# Shaping a minibinder for a halobacterial protein

The target was the Bacterio-opsin activator HTH domain protein from Halobacteria.

Target sequence: MRYLEVTLQRPPAEQHPMHRFIVEHEGYTASRLLYGHQYGDEYAMLFYIDGPRLPYEPALEDAPTVLDYELAPCRDDSFYLYVRESLTGADRTFVDAVEQPGLIIIPPVEFRADGTIRLAAVGPDEAIQTAVDDVADTARVDVRSVGEYCAGRIDARVDLTRRQFEAVSAAVDCGYYRATRNGSLEDVAERLDCSSGTAGELLRRAERTVMAGVVDGGPF

Starting minibinder: MRRFGSGSSSREARELRRSALRNFVSFHRVAERIAETGDPSPAALDRLAYYYNQFFMDAHRALS

Modelled complex:
Amino acid sequence: MRYLEVTLQRPPAEQHPMHRFIVEHEGYTASRLLYGHQYGDEYAMLFYIDGPRLPYEPALEDAPTVLDYELAPCRDDSFYLYVRESLTGADRTFVDAVEQPGLIIIPPVEFRADGTIRLAAVGPDEAIQTAVDDVADTARVDVRSVGEYCAGRIDARVDLTRRQFEAVSAAVDCGYYRATRNGSLEDVAERLDCSSGTAGELLRRAERTVMAGVVDGGPF
Amino acid sequence: MRRFGSGSSSREARELRRSALRNFVSFHRVAERIAETGDPSPAALDRLAYYYNQFFMDAHRALS
């Protein structure tokens, strides 16, 4: 299994209207596609938008492909968007190129305010190569990273050491992270065959790495 | 609509971090199983997306 991170630049004329909106308006960092499901000729999608909700909603009402939507505030400058769209033309071609058989897109697909799209994928060599070739026919492709898939890595921002991932996994397994904690730091240390002090340090570092990568919210 | 995270934020933030870390591990376990079999089912891909989205949502809420 191979891991791939890419940055894509579509022709400006083919940029989705809602992507163009966040490029052209102040206060947006990215629109992050978390989940998409194709239903016939329609797509149901869940986004996390890093930017103000109030200017976004009128623009969404005017988008010609949008069939239905719901917004849910998250923070002062962010919101969740459920949207159902009828995708055609260049947008459909782009989605078809990315959704190759045997290719797993790791969320989010990030539509950035700089006009680029960033995503990560996992799959066999053949699926990865086919997707890159097909997308390259319609967009500029910049391969940011390629290699073997490793547990504990989501992207360059969240990349745990093997020992750190083992520690977090052991903590989950013994119930250390449950709401009503069933496991202790000593139980984690026993699973890792190390001292409680070492286990505690591994967990603190792993937690910092995971949480910091999410907050950064920036490019790969 | 009420802001997320407006309640007992310190305890809530800690609980969200714990949940985020559980979902992070679950995401990677699904990904590893898909890698080992080489044949992702639609159900496995749905679980992968579910765990990532729960991880991302809980982590963002915890840090708000």
């Amino acid at each position: 299994m191979r891991y791939l991170e890419v940055t894509l630049q579509r022709p400006p004329a083919e940029q989705h209207p809602m992507h163009r909106f966040i490029v052209e308006h102040e206060g947006y960092t990215a629109s992050r596609l978390l989940y998409g499901h194709q239903y016939g000729d329609e797509y149901a999608m869940l986004f996390y938008i890093d930017g103000p909700r109030l200017p976004y909603e009128p623009a969404l009402e005017d988008a010609p492909t949008v069939l239905d939507y719901e917004l849910a505030p998250c923070r002062d400058d962010s919101f969740y968007l459920y949207v159902r769209e009828s995708l055609t033309g260049a947008d459909r071609t782009f989605v078809d190129a990315v959704e190759q058989p045997g290719l797993i897109i790791i969320p989010p697909v990030e539509f950035r305010a700089d006009g680029t799209i960033r995503l990560a994928a996992v799959g066999p060599d053949e699926a990865i190569q086919t997707a890159v070739d097909d997308v390259a026919d319609t967009a500029r492709v910049d391969v940011r990273s390629v290699g073997e898939y490793c547990a504990g890595r989501i992207d360059a921002r969240v990349d745990l050491t093997r020992r750190q991932f083992e520690a977090v996994s052991a903590a989950v397994d013994c119930g250390y992270y449950r709401a009503t904690r069933n496991g202790s730091l000593e139980d984690v240390a026993e699973r890792l065959d190390c001292s409680s002090g070492t286990a505690g340090e591994l967990l603190r570092r792993a937690e910092r790495t995971v949480m910091a990568g999410v907050v950064d919210g920036g490019p790969f | 609509m009420r802001r997320f995270g407006s309640g007992s934020s310190s305890r809530e933030a800690r609980e969200l971090r714990r949940s985020a870390l559980r979902n992070f591990v679950s995401f990677h376990r699904v990904a590893e199983r898909i890698a080992e079999t080489g044949d992702p089912s639609p159900a496995a891909l749905d679980r992968l997306a579910y765990y990532y989205n729960q991880f991302f949502m809980d982590a963002h809420r915890a840090l708000s």

All structures and binding effects described here were predicted by computer, and none was measured in a lab.

## Along the binder's two helices

The first variant, Arg29Phe+Tyr52His, changed a residue in each binder helix. The starting design could not be placed reliably on the target, so none of its residues had known contacts. Our model estimated that the pair diminished binding. The variant had no dependable placement either, leaving the drop unexplained. The starting design remained the parent, the best design so far and the base for the next variant.

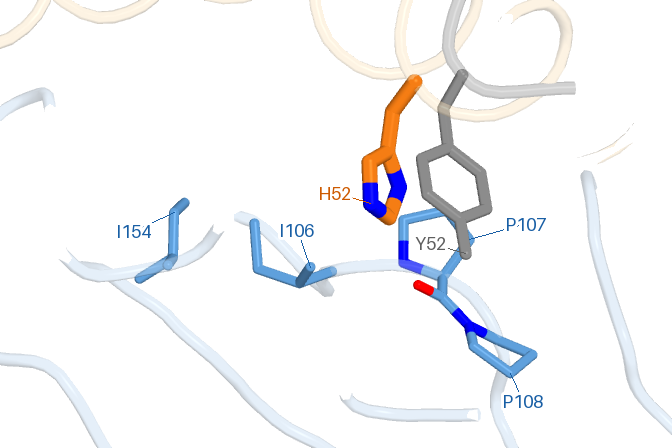
Tyr52His near target Ile106, Pro107, Pro108 and Ile154, with the old side chain in gray, the new one in orange and target residues in blue. The close-ups each come from a single predicted structure, whose polar contacts are dashed; the description keeps to bonds found in a majority of the models.

Ala35Ile put a larger, branched side chain on the first helix. What happened to predicted binding was that it stayed about the same. The isoleucine lay against target Val122 and Tyr149, plausible partners for a hydrophobic group, but those contacts brought no clear benefit and the mutation was not kept.

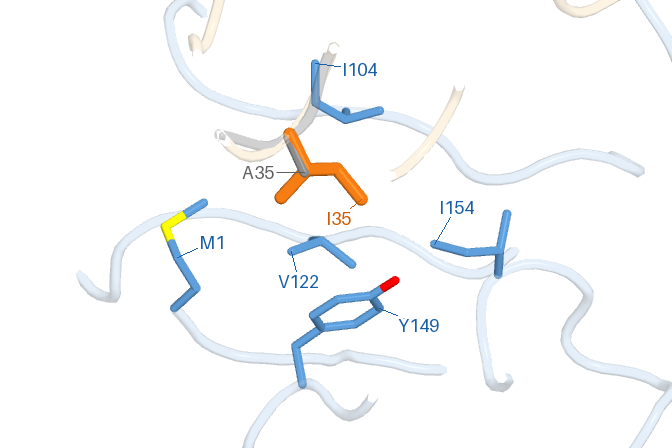
Ala35Ile near target Val122 and Tyr149, with the old binder laid onto the new pose.

Leu63Ile moved a side-chain branch closer to the backbone near the end of the second helix. Computed affinity stood roughly level with the parent's. The variant's position on the target was uncertain, though a neutral result seemed reasonable for two equally sized, oily residues. Leu63 stayed.

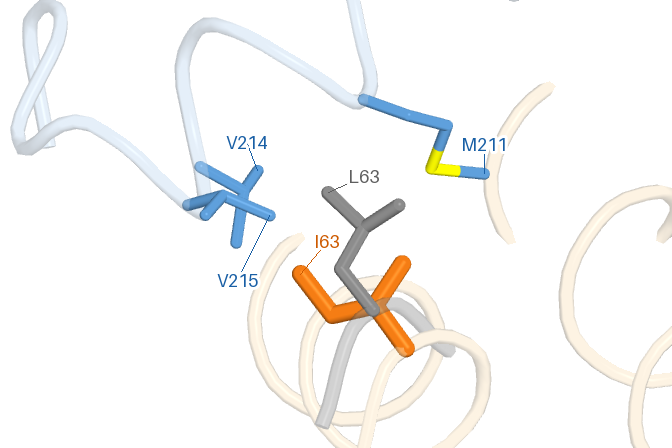
Leu63Ile beside target Met211, Val214 and Val215.

Leu48Met+Phe56His gave the second helix a more flexible chain and a smaller, more polar ring. The model estimated that binding was essentially unchanged. Met48 only grazed target Ile105 and Pro107, while His56 rested against target Tyr48 and Val214. Their separate effects could not be untangled, and neither was carried forward.

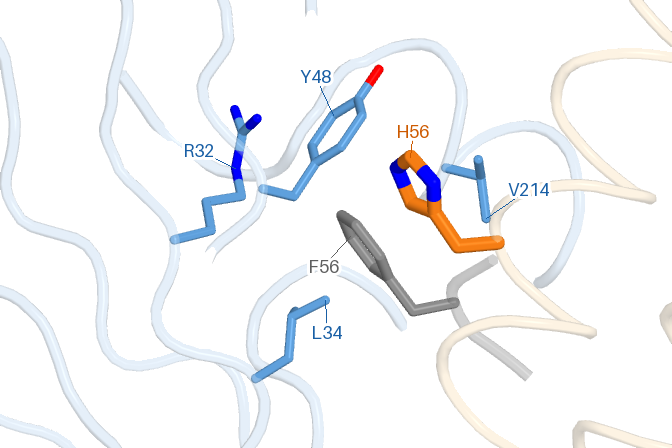
Phe56His among target Arg32, Leu34, Tyr48 and Val214.

Phe56Gln+Ala62Leu removed that ring altogether and added bulk farther along the helix. Predicted binding went down, and no trustworthy bound structure emerged. Position 56 may have preferred a ring, which both phenylalanine and histidine supplied, but Leu62 could equally have caused the loss. Both mutations were dropped.

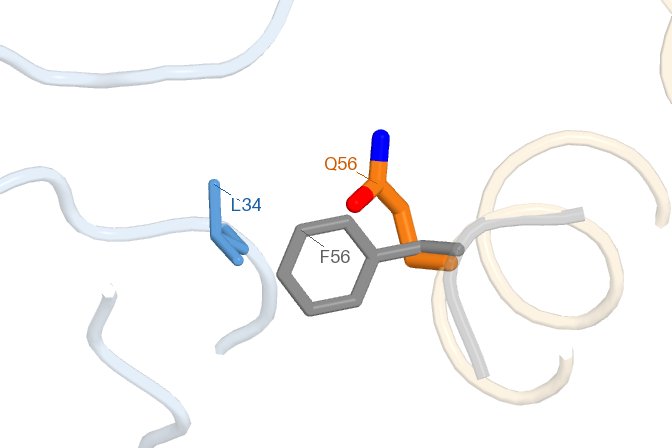
Phe56Gln beside target Leu34, with the old binder laid onto the new pose.

## Around target Val210 and Met211

Ser8Pro+Phe55Tyr placed a proline in a binder loop and added a hydroxyl to a ring on the second helix. Modelled affinity stood above the parent's, and this variant became the new parent.

Tyr55 nestled against target Val210 and Val214 and made a hydrogen bond to the backbone of Val210. Pro8 had no lasting contact with the target. Tyrosine can cover a hydrophobic surface while its hydroxyl reaches a backbone partner, which offered a possible explanation. Proline can also stiffen a loop, however, so the gain belonged to the pair.

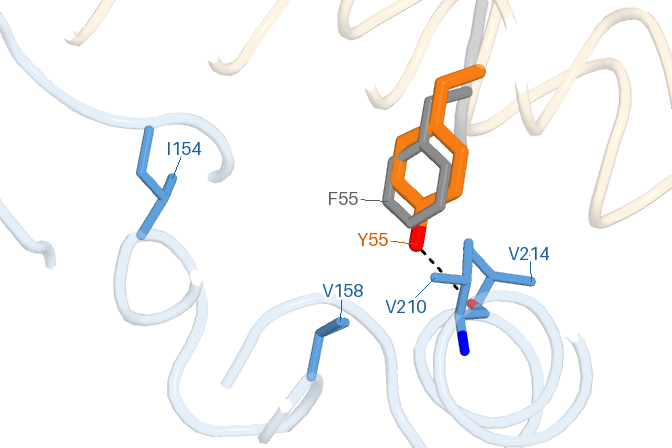
Phe55Tyr among target Ile154, Val158, Val210 and Val214.

Phe24His altered a first-helix ring that sat against target Val158, Leu160, Phe165 and Val210. Our model estimated that it greatly diminished binding, and the binder could no longer be placed with confidence. All those target side chains were nonpolar, so histidine probably paid a price for burying its nitrogens without hydrogen-bond partners. Phe24 was retained.

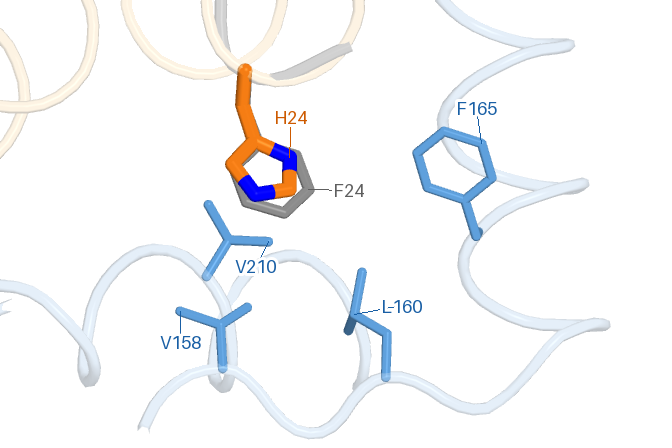
Phe24His among target Val158, Leu160, Phe165 and Val210, with the variant laid onto the parent's pose.

Earlier in the same helix, Arg17Ile replaced an arginine that leaned on target Met211. Binding was predicted to go down, so Arg17 stayed. There was no reliable structure to show why. Arginine's long, flexible stem may have reached the methionine in a way that a short, branched isoleucine could not, while keeping its charge in water.

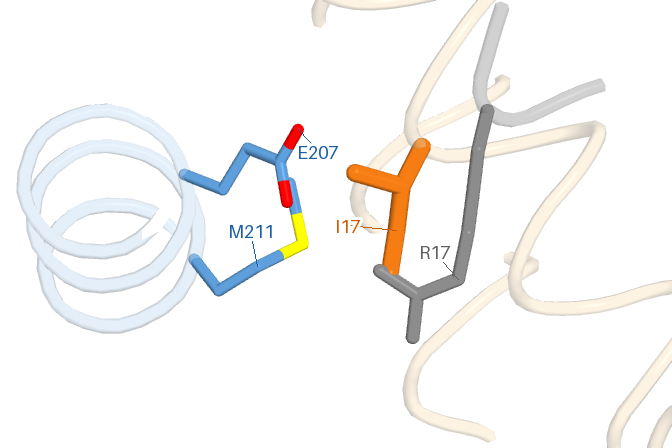
Arg17Ile near target Glu207 and Met211.

Tyr55Val removed the ring that touched target Val210 and Val214, along with the hydroxyl that bonded to the Val210 backbone. Expected affinity fell below the parent's, and the binding position became uncertain. Valine was hydrophobic enough for these neighbors but probably too short, and its side chain could not make the hydrogen bond. The tyrosine was kept.

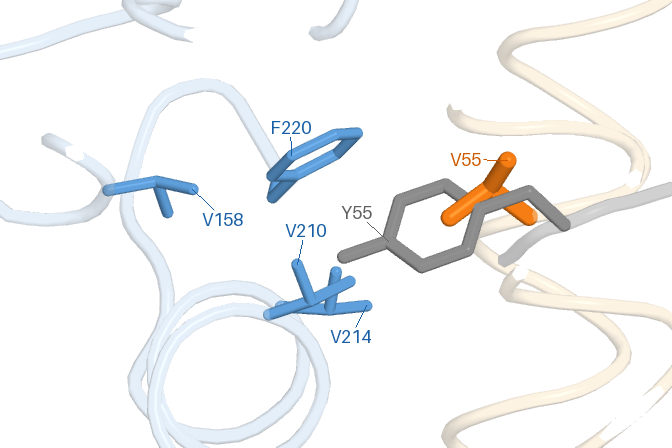
Tyr55Val near target Val158, Val210, Val214 and Phe220.

One turn along the second helix, Ala59Gln enlarged a residue tucked against target Met211 and Val214. The model estimated that this weakened binding, and it gave no firm placement. A methyl group apparently suited this hydrophobic spot, whereas glutamine may have been too long, too polar or both. Ala59 remained.

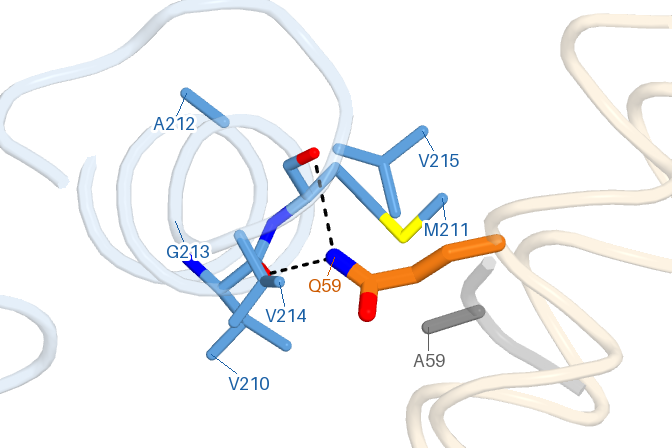
Ala59Gln beside the target stretch from Val210 to Val215.

Leu21Ile+Tyr55Phe reshaped a first-helix leucine that contacted target Tyr177, Glu207 and Val210, and took away the Tyr55 hydroxyl that bonded to the target backbone. Computed binding went down, and the pair was discarded without yielding a dependable structure. The result fitted a useful role for that hydrogen bond, but isoleucine's different shape and weaker preference for helices could also have been responsible.

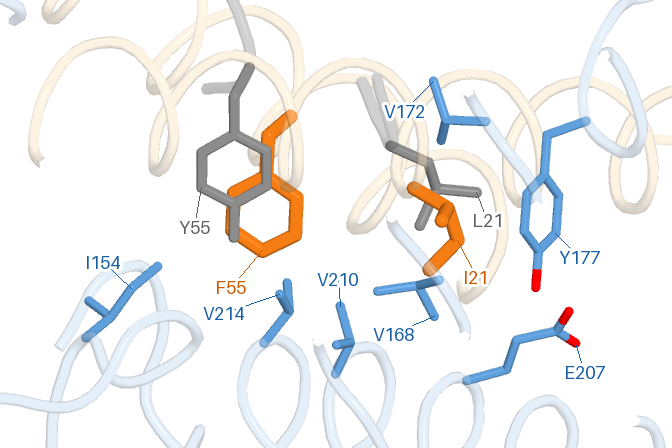
Leu21Ile+Tyr55Phe with target residues including Tyr177, Glu207, Val210 and Val214.

## The target's Tyr35 strand and Phe165 helix

Asn53Ala trimmed a second-helix residue that pressed against Leu34 and Tyr35 on a target strand. Predicted affinity stood far above the parent's, making this variant the new parent.

Ala53 made only glancing contact with target Leu34, Tyr35 and Leu46, so its own packing hardly explained so large a gain. More likely, asparagine's polar amide had been an awkward fit against this largely hydrophobic surface, and removing it let the helix settle. Alanine also favors helices much more than asparagine does, which may have steadied the binder.

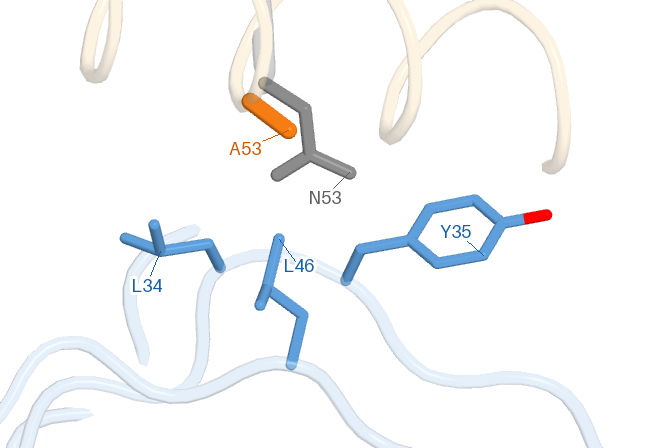
Asn53Ala facing target Leu34, Tyr35 and Leu46.

Phe24Leu returned to the ring lodged among target Val158, Leu160, Phe165 and Val210, this time with a nonpolar replacement. Our model estimated that it sharply reduced binding, and it was not kept.

Leu24 reached only target Val210. Elsewhere, binder His28 lost its packing and backbone hydrogen bond with target Gly152, and binder Tyr55 lost its bond to the Val210 backbone. Taken with the histidine variant, this suggested that neither a ring nor hydrophobicity alone was enough. Phenylalanine's large nonpolar ring seemed to fill the site and hold other contacts in register.

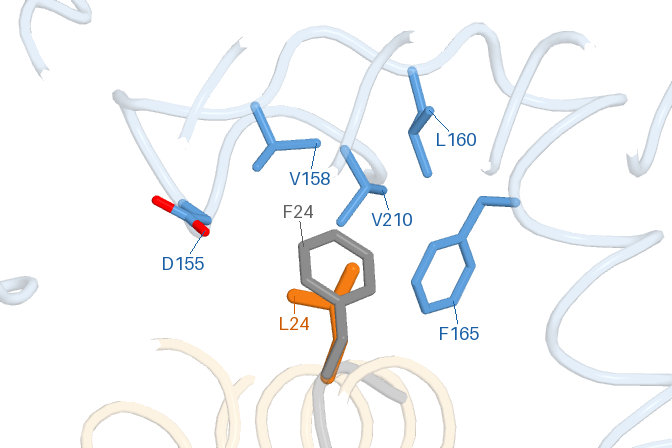
Phe24Leu among target Asp155, Val158, Leu160, Phe165 and Val210.

Next door, Val25Leu lengthened a side chain that met Val168, Ser169 and Val172 on a target helix. Modelled binding went down steeply, and no convincing bound arrangement remained. Closely packed helices leave little spare room, so leucine's extra reach may have pushed the surfaces apart. Val25 stayed.

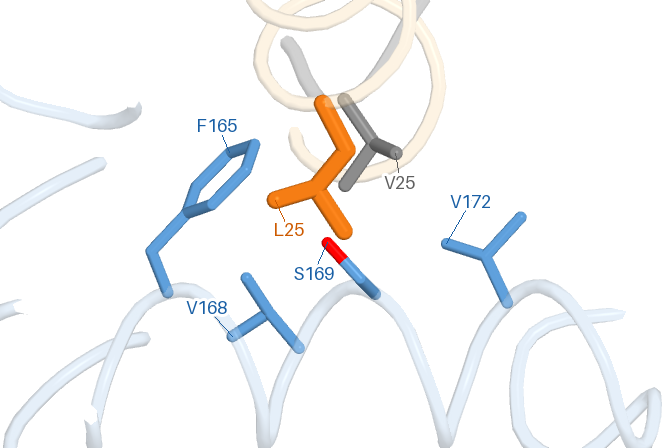
Val25Leu near target Phe165, Val168, Ser169 and Val172, with the variant laid onto the parent's pose.

Ala49Ser added a hydroxyl to a second-helix residue resting on target Tyr35. Computed affinity stood above the parent's, and the mutation was kept. Ser49 still lay against Tyr35 and showed no new hydrogen bond to the target, while binder Leu45 lost its contact with target Ile104. The contacts did not explain the improvement.

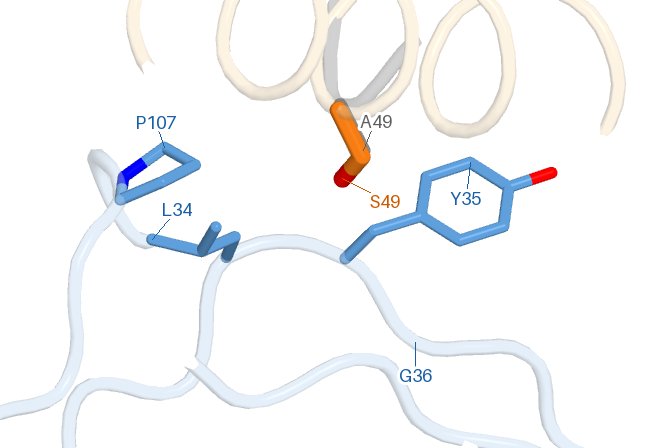
Ala49Ser near target Leu34, Tyr35, Gly36 and Pro107.

## The whole interface

The best design overall carried Ser8Pro+Ala49Ser+Asn53Ala+Phe55Tyr. It was predicted to bind far better than the starting design, and its interface was modelled with confidence.

Final sequence: MRRFGSGPSSREARELRRSALRNFVSFHRVAERIAETGDPSPAALDRLSYYYAQYFMDAHRALS

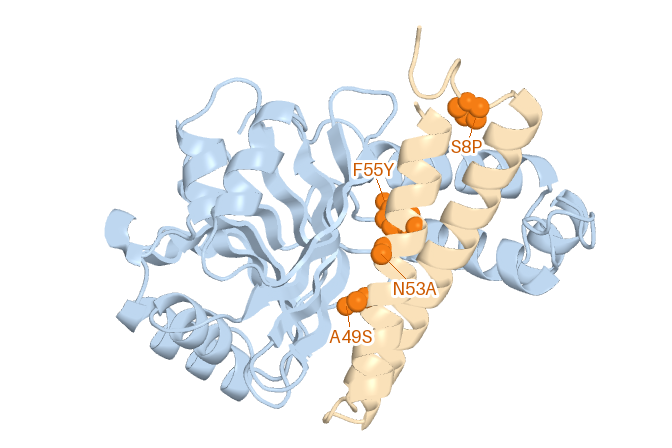
The final complex, with the target in pale blue, the binder in pale orange and side chains that differ from the start as orange spheres.

The predictions favored a closely fitted hydrophobic core. On the binder's first helix, that meant a large nonpolar ring at position 24, against target Val158, Leu160, Phe165 and Val210, and a compact valine at 25. The long arginine at 17 was preferred to isoleucine. On the second helix, they favored tyrosine at 55, within reach of the target's Val210 backbone, and small residues at close approaches: serine at 49 and alanine at 53 and 59.

Other contacts surrounded this core in the final model, though their individual contributions were not isolated. Binder Leu21, Tyr52, Phe56 and Leu63 extended the packing, and binder Arg29 formed a salt bridge with target Asp173. Hydrogen bonds linked binder His28 to target Tyr149 and Gly152, binder Asp46 to target Tyr35 and His37, and binder His60 to target Tyr48, Asp76 and Tyr80.

The choices to avoid, according to the predictions, were a smaller or more polar residue at binder position 24, a longer one at 25, a short, branched one at 17 or 55, and a polar amide at 53 or 59.